# A nanobody against the toxin YoeB

A leucine sits on a helical turn of our target, with a nanobody's aromatic side chains gathered around it. That target is the toxin YoeB from Candidatus Collierbacteria. Every structure and outcome we discuss comes from computer prediction, with nothing measured at the bench.

Here is the target: MFTILPIDPEVIDQAKKHNLSKKFQKCCDLIVTNIVHPSLNVELMKPKQLEIYSFRIDRKYRALFLYQDNKQAIEIVAITVHYH

And the starting nanobody, numbered sequentially rather than by an antibody scheme: QVQLVESGGGLVQAGGSLRLSCAASGRTDGIKFMGWFRQAPGKEREFVAAINVARGRIYYADSVKGRFTISRDNAKNTVYLQMNSLKPEDTAVYYCAAWFFNNEGTSTDGIDYYWGQGTQVTVSS

Here is the predicted structure of the unmutated complex.
Amino acid sequence: MFTILPIDPEVIDQAKKHNLSKKFQKCCDLIVTNIVHPSLNVELMKPKQLEIYSFRIDRKYRALFLYQDNKQAIEIVAITVHYH
Amino acid sequence: QVQLVESGGGLVQAGGSLRLSCAASGRTDGIKFMGWFRQAPGKEREFVAAINVARGRIYYADSVKGRFTISRDNAKNTVYLQMNSLKPEDTAVYYCAAWFFNNEGTSTDGIDYYWGQGTQVTVSS
């Protein structure tokens, strides 16, 4: 179980800009209790040494995050478009 | 736009040291990470070291841990790579890089890189 650090207003604004506020909140609720849930599709981004992770919001958007406080918290740093 | 200018490369004997510098200019207030990659002839560009600008956390590739030290001068938006105990295997073009998180959908995986021109490091045996 994780604590989500206070989310930067800029990230909240990005969620609003793309009409993702409800989906983003649902993902945040899910990740704190079940980070391995298949719908989240948590990925380690390259280069792996930076330990930047992502979770899926929907088919188009992901959130980027870092683990903090000895992996007891997560810091969400951006919402971004996922390309295939 | 961000411009990155590297300096400090050269030719050195194995066991020697070099110090690379990279100065960032332009729109630097969005930079989240600064660091170094390298590319040897015929190989893909590989990660060397980075620093998280806001939190100061430092990262190294396993191949350079204990030999290389990254540092940053916050006032000058400049990062340094102190390379000690150099080996012929460290021979490569070293590139300074800066990372941003891209919210506008123009890059793969939401991370944008800006690259310097590269500086040659040659370690002779």

The leucine is the target's L50, met by the binder's F33, F47, Y59 and W99. Nearby, the binder's F101 lies on a hydrophobic patch formed by the target's I52, L64, V77 and A78. The binder's R55, R57 and E104 form salt bridges with the target's E75, E51 and K17, respectively. Each step edits the current lead, initially this design.

## Step 1: R57G/F101D/N103L

With R57G/F101D/N103L, predicted binding is weaker, and the model finds no reliable pose. In the lead, CDR2's R57 pairs with the target's E51, while CDR3's F101 covers the hydrophobic patch and N103 meets the target's Q14. Burying aspartate among hydrocarbons is usually costly, but we cannot separate these edits.

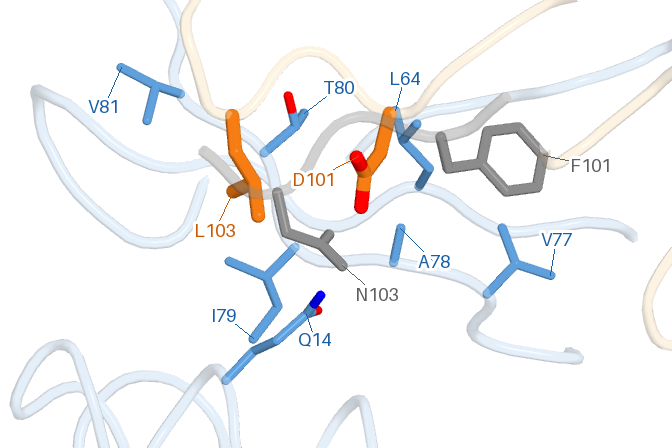
N103L and F101D near the target's Q14, L64, V77 and A78, with old side chains gray, new ones orange and target residues blue. Dashes in these pictures mark polar contacts in a single prediction; a bond that most other predictions lack is treated as absent in the text.

## Step 2: F101V

F101V alone lowers predicted affinity, again leaving the pose uncertain. Valine is hydrophobic but much shorter than phenylalanine. We can infer that spanning the target's I52, L64, V77 and A78 takes size as well as oiliness.

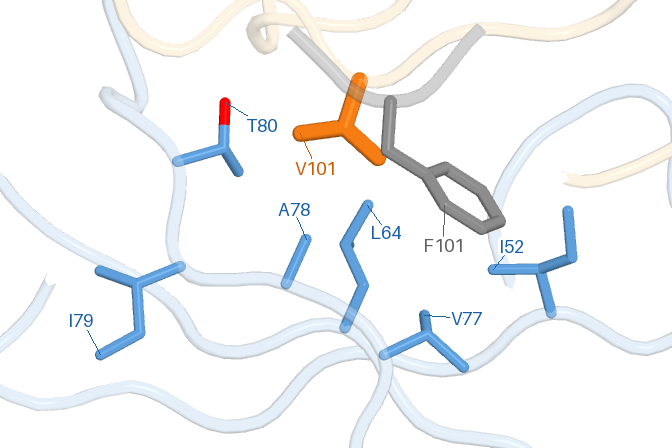
F101V beside the target's I52, L64, V77 and A78.

## Step 3: D109S

D109S leaves predicted binding about the same. This CDR3 aspartate rests against the target's M45, whereas serine only grazes M45, L64 and T80. The acid has no salt bridge to lose, which may explain the tolerance.

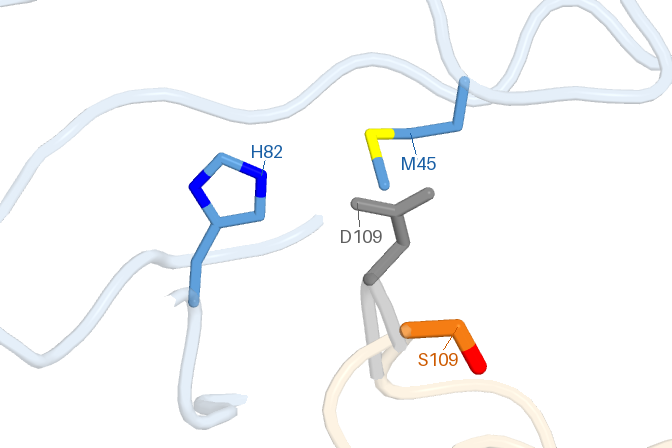
D109S near the target's M45 and H82.

## Step 4: W99D/N103L/E104Q

After W99D/N103L/E104Q, all in CDR3, the modelled interaction is essentially unchanged. Yet the binder gives up W99's packing on L50, N103's contact with Q14 and E104's salt bridge to K17, and the new glutamine just brushes the target's Y83. Those contacts appear dispensable here, although the edits could offset one another.

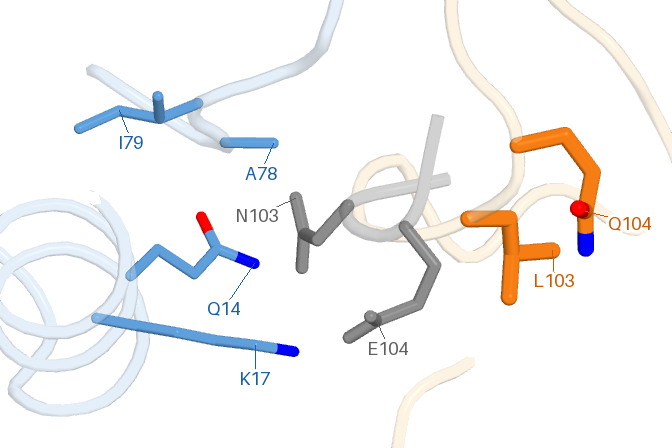
N103L and E104Q with the target's Q14 and K17.

## Step 5: R55Q/Y59D/F101L

R55Q/Y59D/F101L makes the design less likely to bind, by the model, and no dependable pose emerges. The edits remove the charge facing the target's E75, the CDR2 ring against its Q49 and L50, and the CDR3 ring on its hydrophobic patch. Any of these could matter.

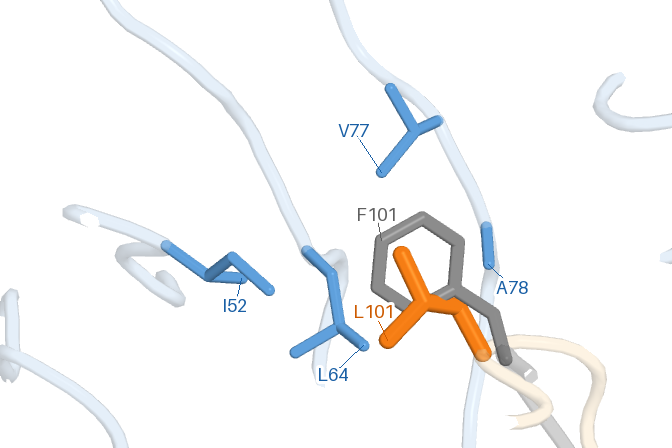
F101L against the target's I52, L64, V77 and A78.

## Step 6: I111F

With I111F, predicted binding is stronger. The CDR3 isoleucine only skims the target's M45, K46, I52 and L64; phenylalanine settles onto I52 and L64, plausibly through its greater reach. The binder's N102 also gains hydrogen bonds to the backbone of the target's V81, while F101 leaves I52 and N103 loosens from Q14. This becomes the current lead.

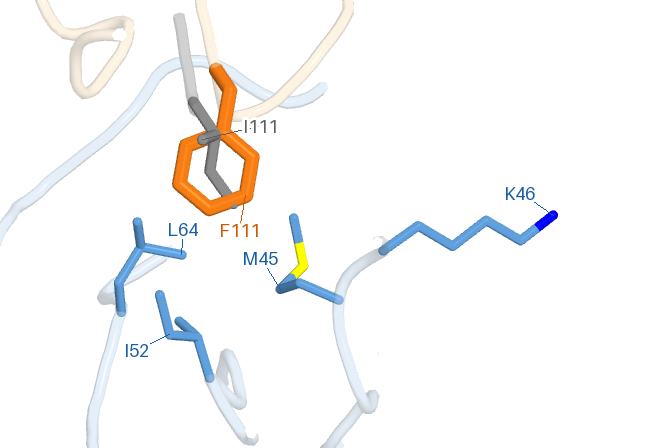
I111F among the target's M45, K46, I52 and L64.

## Step 7: D109H

The modelled interaction gets weaker with D109H. Aspartate now grazes the target's H82, and histidine grazes M45 instead. The clearer change is that the binder's N102 loses its bonds to V81, so the bulkier ring may disturb the loop.

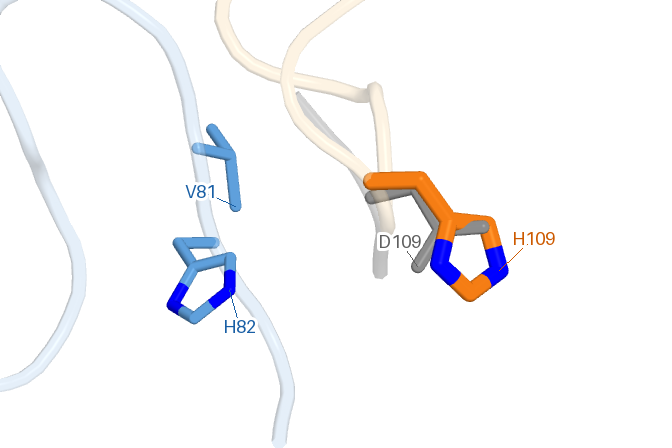
D109H near the target's V81 and H82.

## Step 8: E104S

For E104S, predicted affinity falls. Short, neutral serine cannot keep the salt bridge to the target's K17, and the binder's N102 trades its V81 bonds for one to T80. Since step 4 loses the same bridge without a net penalty, the loop's rearrangement may matter more than the charge.

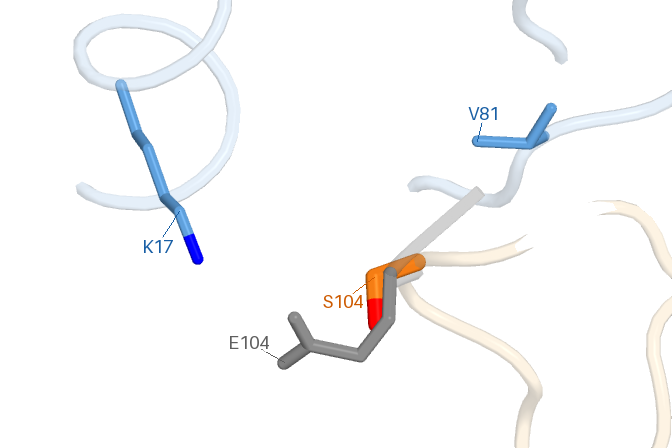
E104S with the target's K17 and V81.

## Step 9: Y59K

Y59K makes predicted binding much weaker. Tyrosine lies against the target's L50; lysine forms a salt bridge with E51 instead, and the binder's framework F47 loses the target's P47. A new charge pair seems a poor exchange for a broad ring against leucine.

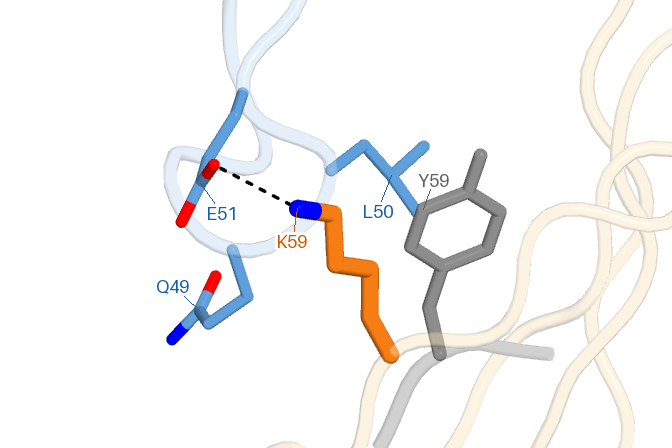
Y59K beside the target's Q49, L50 and E51.

## Step 10: W99F

Under W99F, the design is less likely to bind, by the model. Both rings contact the target's L50. The binder's N102 loses its V81 bonds, while N103 and E104 gain hydrogen bonds to the target's Q14 and H18. With aspartate tolerated here in step 4's combination, size alone is no explanation; a shift in CDR3 is possible.

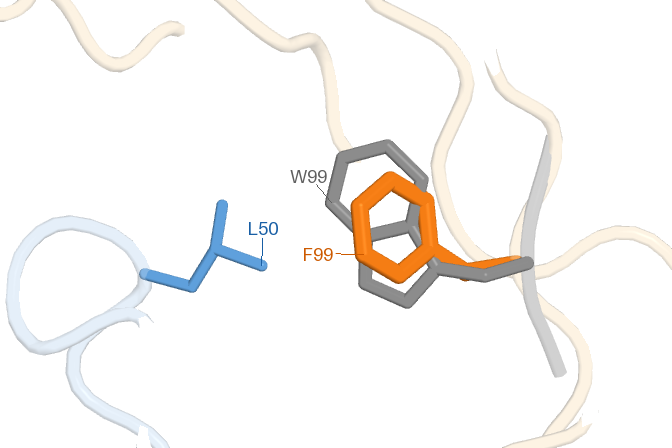
W99F at the target's L50, with the old binder laid onto the new pose.

## Step 11: R55D/F101V/D109V

Predicted affinity falls steeply with R55D/F101V/D109V. Aspartate replaces the partner of the target's E75 with a like charge. V101 keeps A78 but loses L64 and V77, V109 hardly reaches the target, and N102 lets go of V81. The result agrees with step 2, though the other edits may contribute.

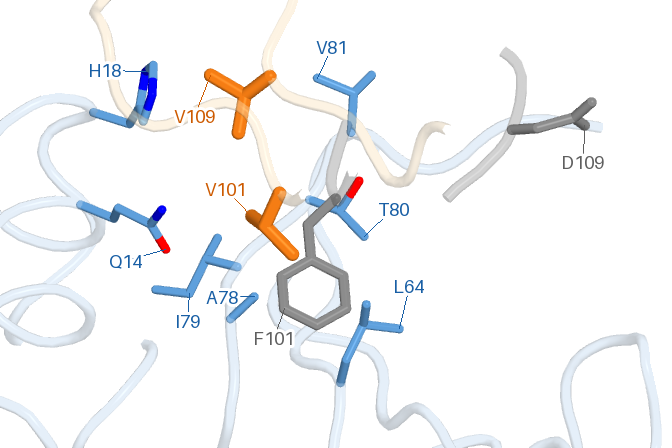
F101V and D109V near the target's L64, A78, T80 and V81.

## Step 12: Y59R

With Y59R, the modelled interaction gets far weaker. Like lysine, arginine abandons the target's L50 for E51. Again the binder's F47 loses the target's P47, and N102's V81 bonds go too. Both substitutions suggest that the tyrosine helps seat the framework.

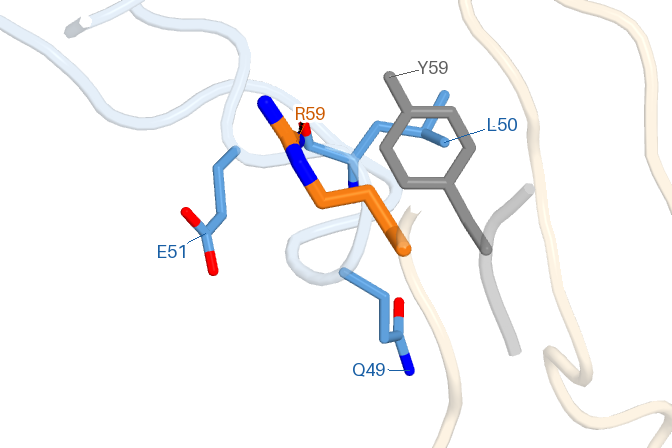
Y59R beside the target's Q49, L50 and E51.

## Step 13: R55H/Y59S/S107L

R55H/Y59S/S107L weakens predicted binding. Histidine offers the target's E75 a hydrogen bond in place of a salt bridge. Serine bonds to the backbone of the target's Q49 but leaves L50, and CDR3's new leucine scarcely meets T80 and V81. The binder's F101 regains I52 while N102 loses V81. No single edit can take the blame.

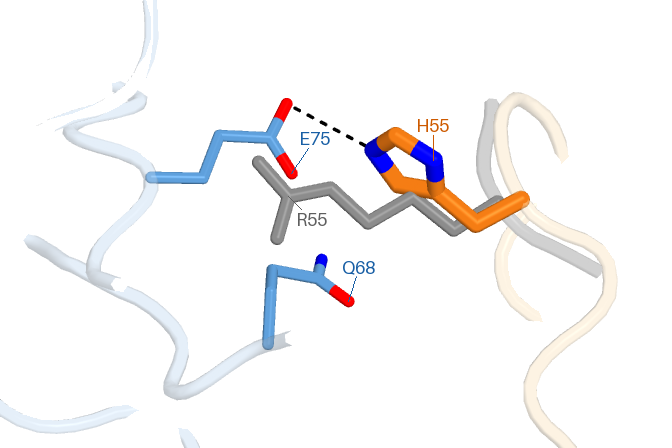
R55H near the target's Q68 and E75, with the old binder laid onto the new pose.

## Step 14: Y113F

Y113F makes no appreciable difference to predicted affinity. Either CDR3 ring only brushes the target's P47, so the hydroxyl probably does little. The binder's F111 picks up the target's M45, but the current lead stays.

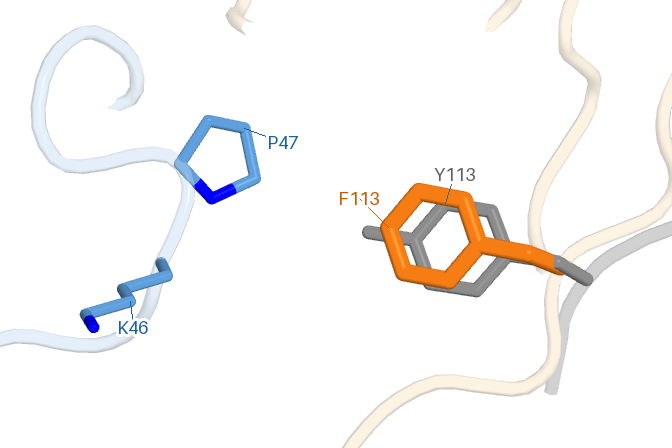
Y113F near the target's K46 and P47.

## Step 15: S107L

On its own, S107L weakens the modelled interaction. Serine grazes the target's V81, while leucine packs against Y83. In exchange, the binder loses one N102 bond to V81 and E104's salt bridge to K17. The added bulk may displace its neighbours.

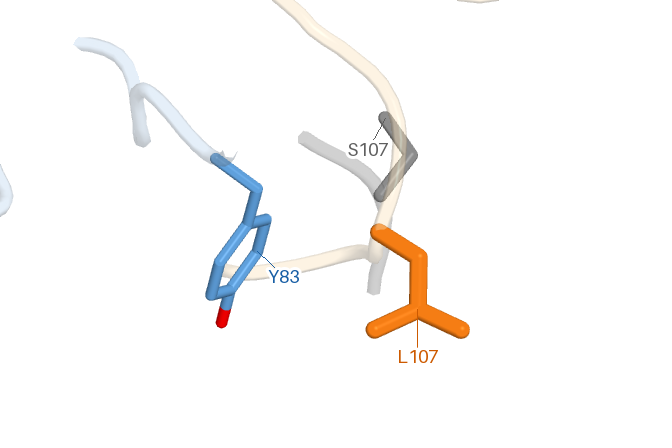
S107L against the target's Y83.

## Step 16: S107I

With S107I, predicted affinity also falls. Isoleucine meets the target's V81 as lightly as serine does, and the same N102 bond disappears. This loop position seems to prefer a small, polar residue.

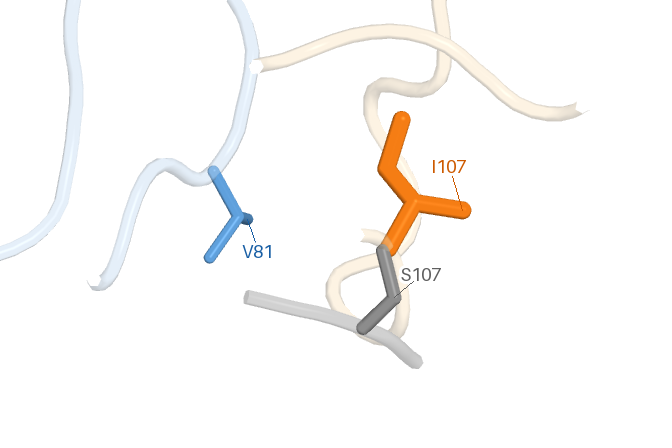
S107I near the target's V81.

## Step 17: Y59T/N103A/G110Q

Y59T/N103A/G110Q leaves the design far less likely to bind, by the model, with no trustworthy pose. In the lead, Y59 covers the target's L50, while CDR3's N103 and G110 sit loosely by its T80 and V81. Losing the ring fits earlier steps, but replacing glycine could also crowd the loop.

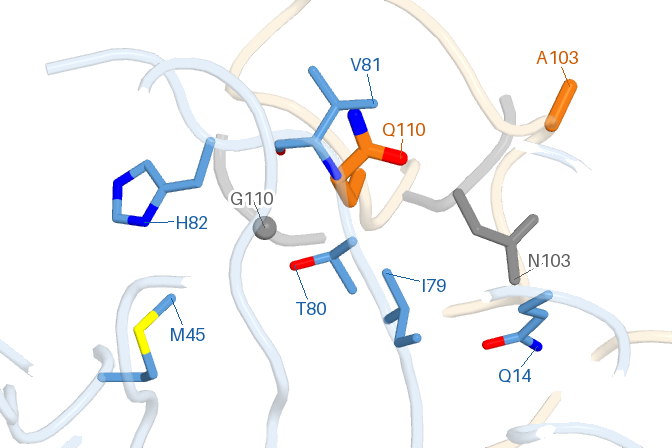
G110Q and N103A near the target's Q14, M45, T80 and V81, with the variant laid onto the earlier design's pose.

## Step 18: F33Y

Predicted binding is stronger with F33Y. Both CDR1 rings lie on the target's L50 and I52, so the contacts do not explain what the hydroxyl adds. We carry it forward in the current lead, alongside F111.

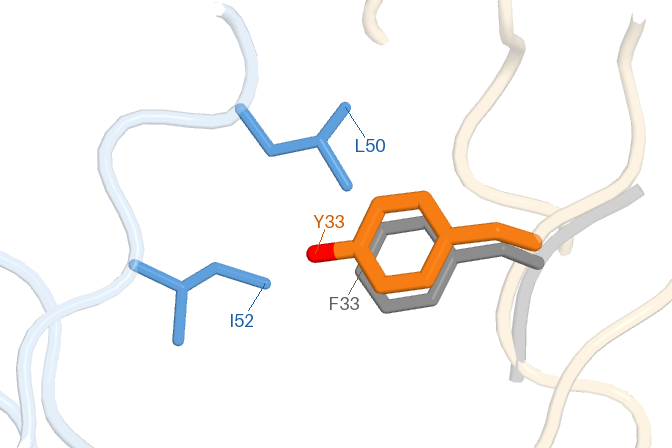
F33Y against the target's L50 and I52.

## Step 19: A54K/W99I/F111I

With A54K/W99I/F111I, predicted affinity rises. Where CDR2's alanine makes no lasting contact, lysine joins R55 in pairing with the target's E75. I99 only grazes L50, and I111 keeps M45 and I52 but loses L64. The binder's F37, F101 and D109 gain packing on the target's P47, I52 and M45, respectively, while N102 loses its V81 bonds. The salt bridge is an attractive explanation, but it is not isolated. All three edits are kept.

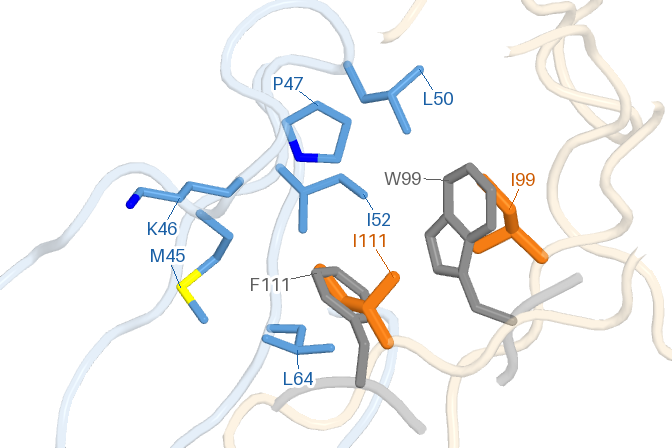
F111I and W99I among the target's M45, L50, I52 and L64.

## What this target wants

The best design overall is that of step 19: QVQLVESGGGLVQAGGSLRLSCAASGRTDGIKYMGWFRQAPGKEREFVAAINVKRGRIYYADSVKGRFTISRDNAKNTVYLQMNSLKPEDTAVYYCAAIFFNNEGTSTDGIDYYWGQGTQVTVSS

With position 111 back to isoleucine, it differs from the start by F33Y/A54K/W99I. Its predicted binding is far stronger, and its modelled interface is confident.

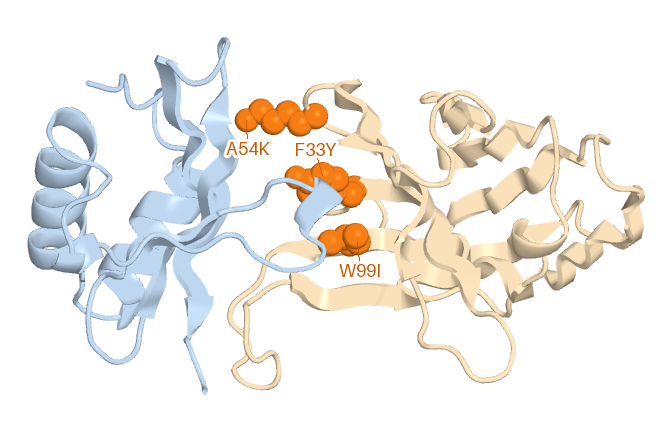
The final complex, target pale blue and binder pale orange, with side chains that differ from the start as orange spheres.

The predictions favor aromatic rings around the target's L50, especially tyrosines at binder positions 33 and 59, with the framework's F37 and F47 against the target's P47. They favor phenylalanine at 101 across the target's I52, L64, V77 and A78, and a hydrophobic residue at 111 near M45 and I52. The best design also meets the target's acids with positive charges: K54 and R55 for E75, and R57 for E51, though none is tested alone.

They argue against shrinking F101, exchanging Y59 for a basic residue, or adding bulk at 107 and 109. Tryptophan at 99 is not essential. Nor are N102's bonds to the target's V81, which often vanish in designs predicted to be weaker but are also absent from the best.